The target is UPF0102 protein BN724_02153, from Eubacteriales.

Target sequence: MHETNKRVVGAKAEQLIRDYLSANDYEILEMNYRCKQGEVDIIAKHGKYYVFIEVKYRSSTKYGLPEEAVGIAKQRRISKAALYYLYSHNLPDTTPVRFDVAAILVDTVHYIKDAFSYVC

Starting minibinder sequence: MSELERRLERLARRRLSRIPGAEVISVEIRPIPDPFPGDISVIIVKVRTDDGLSGTLFLFLKPSEAREPEDKIVEIAEKKLRKFVKAFAQ

Every structure and binding outcome described here was computed rather than measured.

## Variant 1: loop position 36

With isoleucine in place of the binder's Phe36, predicted engagement of the target stayed about the same. The phenylalanine had lain against the target's helical residues Leu83, Tyr84 and Tyr87. Isoleucine still reached both tyrosines, and the binder's Ile32 picked up Leu83, which may have compensated for the smaller side chain. The starting design remained the parent sequence.

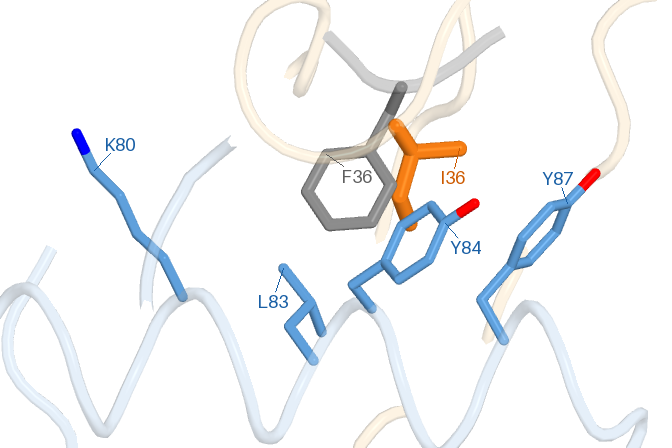
Isoleucine in place of Phe36 near the target's Leu83, Tyr84 and Tyr87, with the old side chain gray, the new one orange and target residues blue. Dashes in these pictures mark polar contacts in a single prediction; a bond that most other predictions lack is treated as absent in the text.

## Variant 2: helix position 84

The binder bearing histidine in place of Phe84 was predicted to engage about as tightly as the parent sequence. Phenylalanine had rested on the target's Thr94 and Pro96. Histidine gave up the proline but stayed against Thr94 and hydrogen-bonded to its backbone, apparently an even trade. The edit was not kept.

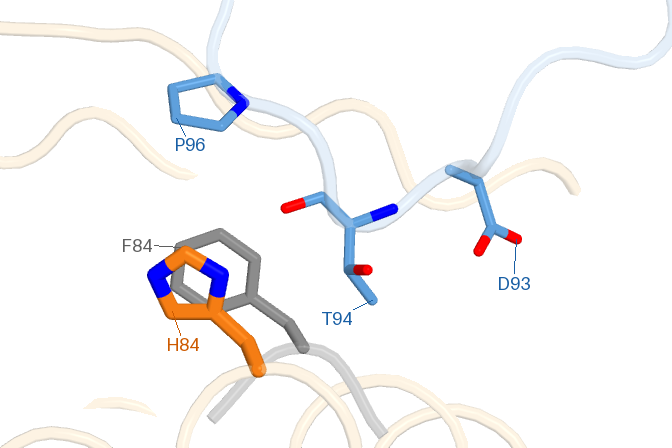
Histidine in place of Phe84, with the target's Asp93, Thr94 and Pro96.

## Variant 3: strand position 30

Grafting isoleucine in place of Arg30 left the modelled grip essentially unchanged. Arginine had leaned on the target's terminal Cys120, whereas isoleucine only grazed that residue and Tyr118. Elsewhere, the binder's Phe60 came against the target's Asp93. The arginine contact seemed to matter little, and the parent sequence stood.

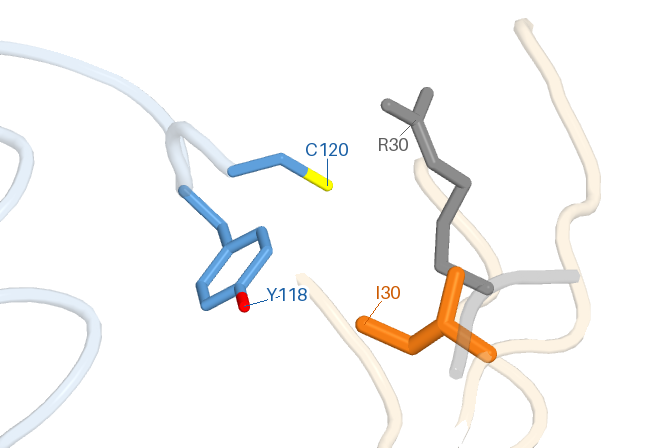
Isoleucine in place of Arg30, beside the target's Tyr118 and Cys120.

## Variant 4: strand position 58

The variant with alanine in place of Phe58 showed far poorer predicted binding and was dropped. The phenyl ring had nestled among the target's Leu83, Leu86, Val97 and Tyr118, and without it the binder could not be placed reliably. A methyl group would leave most of that hydrophobic pocket empty, so I infer that the ring was an anchor.

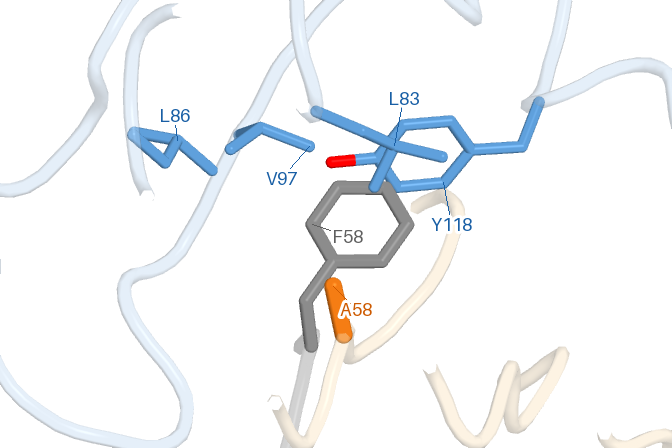
Alanine in place of Phe58, with the target's Leu83, Leu86, Val97 and Tyr118.

## Variant 5: strand position 54

Consider aspartate in place of Ser54, which worsened predicted binding. The serine hydroxyl had hydrogen-bonded to the target's Asp114. Aspartate still touched that residue and bonded to it through the binder's backbone, but it brought two negative charges close together. Repulsion is the likely explanation, and serine was retained.

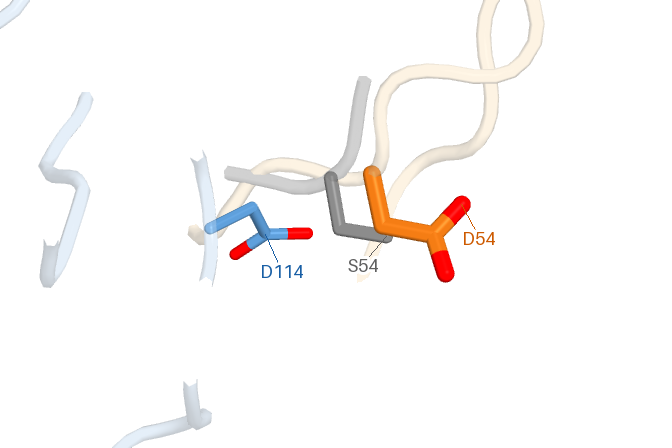
Aspartate in place of Ser54, next to the target's Asp114.

## Variant 6: strand position 59

With methionine in place of Leu59, the binder was expected to bind about as tightly as before. Leucine had only brushed the target's Asp93, while the flexible methionine settled against Thr94. That contact with a polar loop seemed to add little, and the edit was not carried forward.

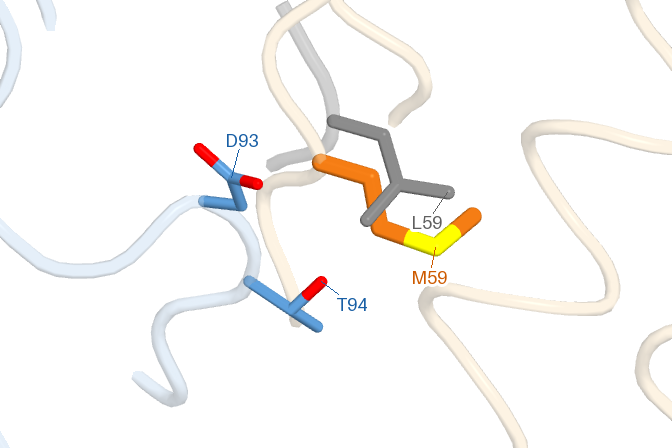
Methionine in place of Leu59, with the target's Asp93 and Thr94.

## Variant 7: strand position 58

Predicted engagement by the variant with tyrosine in place of Phe58 fell sharply, and the edit was discarded. No trustworthy binding mode emerged, although tyrosine adds only a hydroxyl to the ring that had sat among the target's Leu83, Leu86, Val97 and Tyr118. Taken with the alanine result, this suggests a snug pocket that needs filling but has no room or partner for a polar tip.

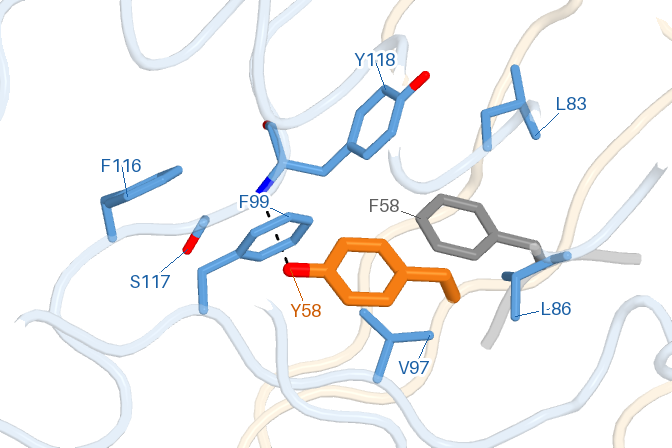
Tyrosine in place of Phe58, with target residues including Leu83, Leu86, Val97, Phe99 and Tyr118.

## Variant 8: helix position 87

The binder bearing tyrosine in place of Ala87 was predicted to engage more tightly than the parent sequence. Alanine had scarcely reached the target's Lys48. Tyrosine lay against Lys48 and Thr95 and hydrogen-bonded to the Lys48 backbone, so its length and hydroxyl both appeared useful. The backbones of the binder's Phe60 and Gln90 also gained hydrogen bonds, to the target's Asp93 and Lys48 respectively. This variant became the parent sequence.

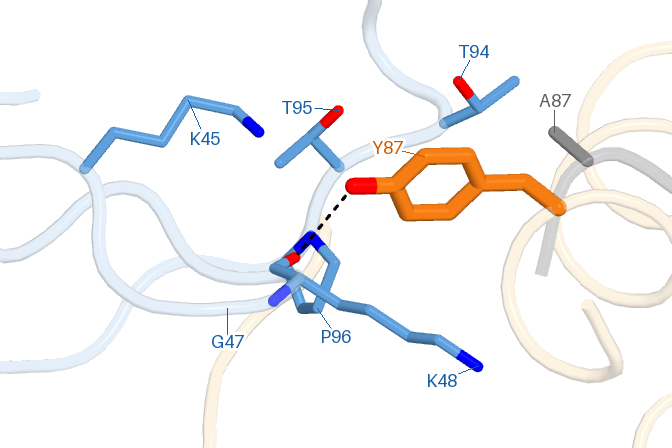
Tyrosine in place of Ala87, with target residues including Lys48, Thr94, Thr95 and Pro96.

## Variant 9: strand position 53

Grafting phenylalanine in place of Leu53 greatly loosened the modelled grip. Leucine had made only glancing contact with the target's Tyr49, whereas the ring lay against Lys113. Farther off, the binder's Pro35 left the target's Tyr84, and its Phe60 lost the bond to Asp93. Those distant losses suggest that accommodating the ring shifted the whole binder. Leucine stayed.

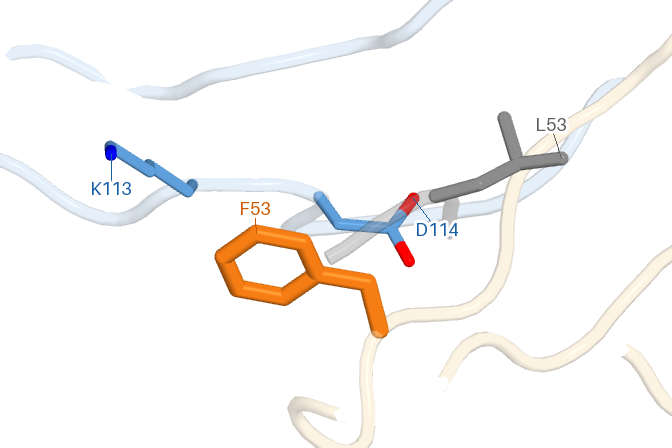
Phenylalanine in place of Leu53 near the target's Lys113 and Asp114, with the old binder superposed on the new pose.

## Variant 10: strand position 60

The variant with methionine in place of Phe60 showed much the same predicted binding. Methionine covered the target's Leu83, Leu86 and Tyr87 as the ring had, though the backbone hydrogen bond to Asp93 was absent. The binder's Leu57 also gained contact with the target's Thr94. An aromatic ring seemed dispensable here, but the parent sequence was kept.

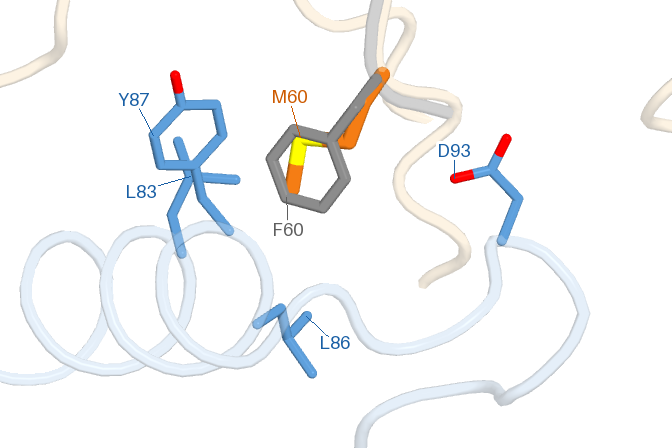
Methionine in place of Phe60, with the target's Leu83, Leu86, Tyr87 and Asp93.

## Variant 11: helix position 87

Consider threonine in place of the binder's Tyr87, which weakened predicted binding. Threonine hardly reached the target's Lys48, losing the tyrosine's hydrogen bond and its packing against Lys48 and Thr95. A new contact between the binder's Leu53 and the target's Asp114 did not make up the difference. Like alanine, threonine was probably too short despite its hydroxyl, and tyrosine stayed.

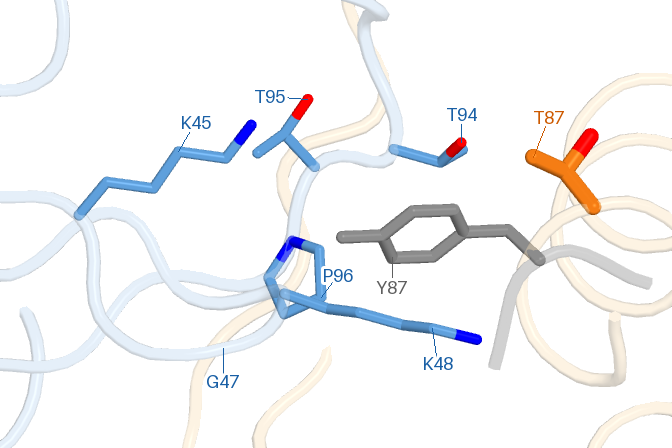
Threonine in place of the binder's Tyr87, with target residues including Lys48, Thr94, Thr95 and Pro96.

## Variant 12: helix position 88

With lysine in place of Phe88, the binder was expected to bind far less tightly. Phenylalanine had rested on the target's Lys48 and bonded to it through its own backbone. The new lysine made only slight contact, plausibly because like charges repel. The binder's Gln90 and Phe60 also lost their hydrogen bonds to the target's Lys48 and Asp93, and new strand contacts with the target's Thr94, Thr95 and Val97 did not compensate. The edit was rejected.

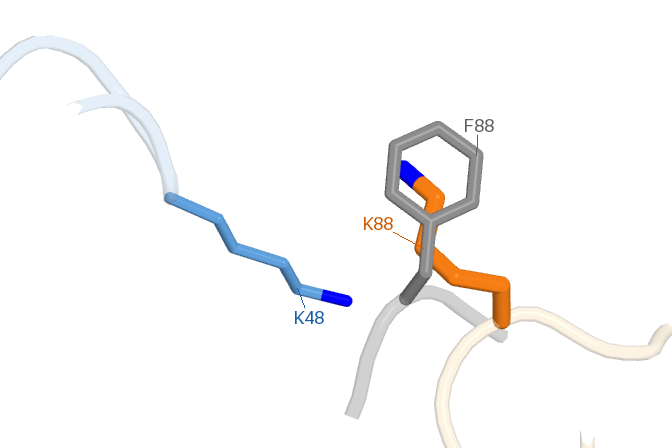
Lysine in place of Phe88, beside the target's Lys48.

## Variant 13: strand position 59

Predicted engagement waned with phenylalanine in place of Leu59. The ring pressed against the target's Asp93, which leucine had merely skimmed, while the binder's Phe60 lost its hydrogen bond to that aspartate and Lys80 lost its packing there. Since methionine had been tolerated, a rigid ring may have crowded this spot in a way a flexible chain did not. Leucine was retained.

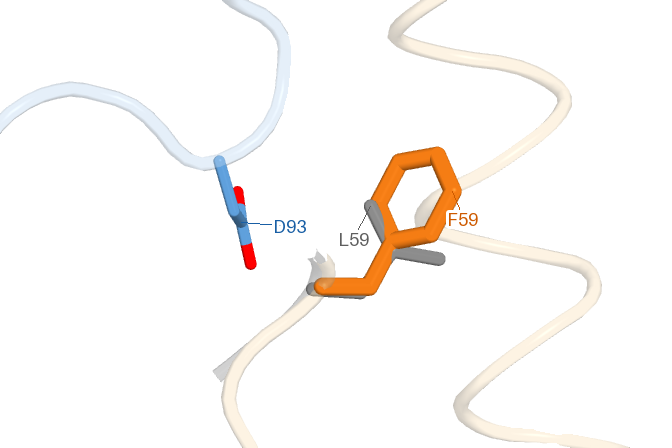
Phenylalanine in place of Leu59, next to the target's Asp93.

## Variant 14: strand position 60

The binder bearing arginine in place of Phe60 was predicted to hold the target about as tightly as the parent sequence. Arginine left the target's Leu83, Leu86 and Tyr87, hydrogen-bonded to the backbones of Leu91 and Pro92, and lay against Asp93 with its backbone bond intact. The binder's Arg48 gained a salt bridge to the target's Asp114, while its Ile40 and Phe88 lost packing on the target's Tyr87 and Lys48. Polar gains apparently balanced nonpolar losses, and the edit was not adopted.

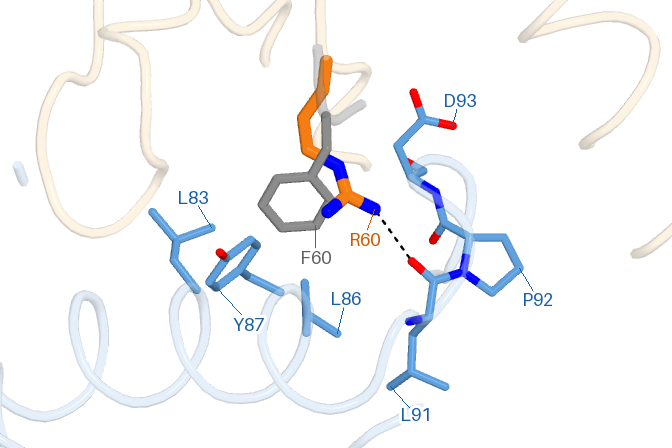
Arginine in place of Phe60, with the target's Leu83, Leu86, Tyr87, Leu91, Pro92 and Asp93.

## Variant 15: strand position 58

Grafting tyrosine in place of Phe58, this time onto the parent sequence carrying Tyr87, severely loosened the modelled grip. Again the binder found no dependable placement. The gain at binder position 87 evidently could not offset disturbing the pocket formed by the target's Leu83, Leu86, Val97 and Tyr118, and phenylalanine stayed.

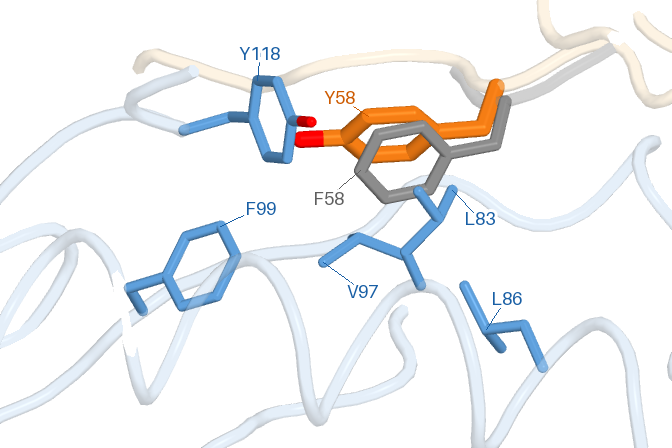
Tyrosine in place of Phe58 near the target's Leu83, Leu86, Val97, Phe99 and Tyr118, with the variant superposed on the earlier design's pose.

## Variant 16: strand position 57

The variant with arginine in place of Leu57 showed much poorer predicted binding and was set aside. Arginine touched the target's Pro96 just as leucine had, but the binder's Phe84 lost that proline, its Lys80 lost packing on Asp93, and its Pro35 came away from Tyr84. I suspect that a long, charged side chain disrupted the nonpolar cluster around the target's Pro96.

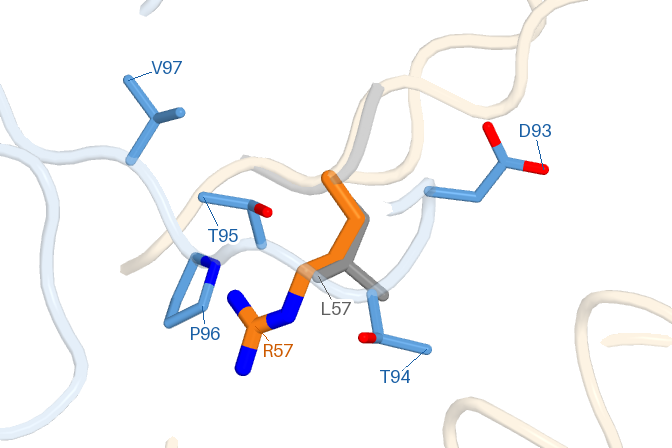
Arginine in place of Leu57, with the target's Asp93 through Val97.

## Variant 17: loop position 34

Consider threonine in place of Asp34, which reduced predicted binding. The aspartate's backbone had hydrogen-bonded to the target's Gln37, but threonine made no lasting contact. The binder's Pro35 also left Gln37, and its Gln90 lost the bond to Lys48, although binder positions 58 to 60 made new contacts along the target's Asp93 to Thr95. Because the bond at position 34 came from the backbone, aspartate may have helped by shaping the loop. It was retained.

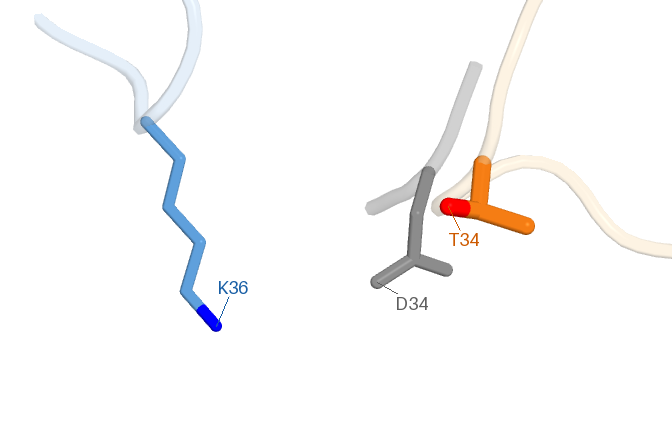
Threonine in place of Asp34, with the target's Lys36.

## Variant 18: strand position 55

With phenylalanine in place of Gly55, the binder was expected to bind far more tightly. Glycine had barely approached the target's Val97, whereas the new ring packed against Tyr49 and Pro96. Aromatic rings sit well against both tyrosine and proline, and this one probably filled a vacant hydrophobic space. The binder's Leu53 gained contact with the target's Asp114, while its Phe88 stopped packing on Lys48. This variant became the parent sequence.

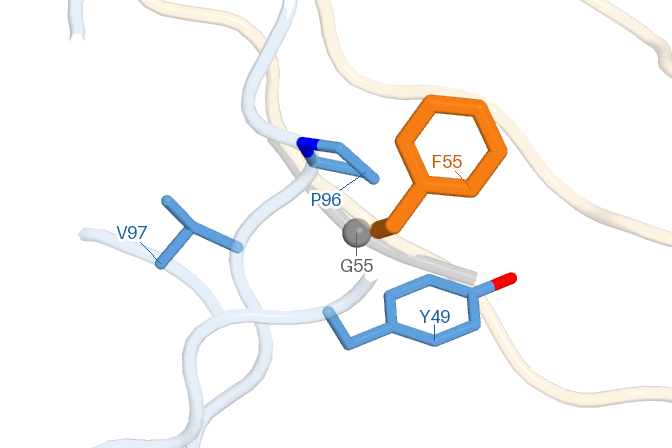
Phenylalanine in place of Gly55, with the target's Tyr49, Pro96 and Val97.

## Variant 19: strand position 30

Predicted engagement persisted almost unchanged with glutamate in place of Arg30. By now the arginine only grazed the target's Cys120, and glutamate rested against it more fully. Positive, negative and nonpolar side chains had all fared alike here, suggesting a peripheral position. The parent sequence was kept.

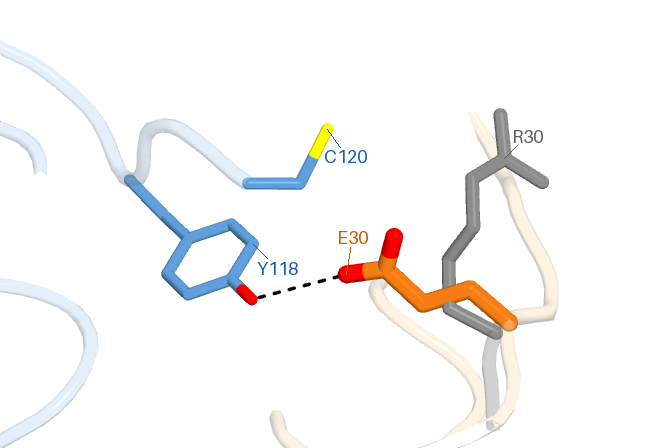
Glutamate in place of Arg30, beside the target's Tyr118 and Cys120.

## The final design and what the target wants

The best design carried tyrosine in place of Ala87 and phenylalanine in place of Gly55. It was predicted to bind far better than the starting design, with a confidently modelled interface.

Final sequence: MSELERRLERLARRRLSRIPGAEVISVEIRPIPDPFPGDISVIIVKVRTDDGLSFTLFLFLKPSEAREPEDKIVEIAEKKLRKFVKYFAQ

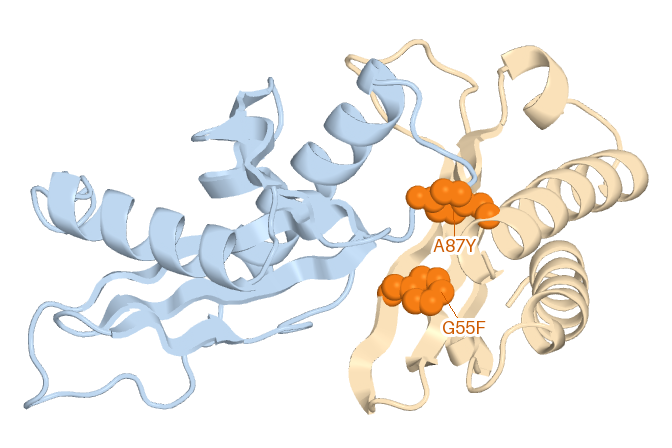
The whole final complex, with the target pale blue, the binder pale orange and the side chains that differ from the start as orange spheres.

The predictions favor a binder whose third strand pairs with the target's backbone, Thr56 to the target's Val97, and presents hydrophobic side chains around that pairing. Binder position 58 needs phenylalanine in the pocket of the target's Leu83, Leu86, Val97 and Tyr118, where neither alanine nor tyrosine was tolerated. The largest predicted gain came from phenylalanine at binder position 55, against the target's Tyr49 and Pro96, with Leu57 also covering that proline.

On the binder's helix, the predictions favor tyrosine at 87, long enough to reach the target's Lys48, and phenylalanine at 88, which finally joined the cluster on Tyr49 and Pro96. Elsewhere on the binder they favor serine at 54, facing the target's Asp114, and aspartate at 34, in the loop beside the target's Gln37.

They disfavor like charges opposite the target's Asp114 or Lys48, arginine at binder position 57, and phenylalanine at 53 or 59, where a new contact came with losses elsewhere. Binder positions 30, 36, 60 and 84 accepted every replacement tried, with little change in predicted binding.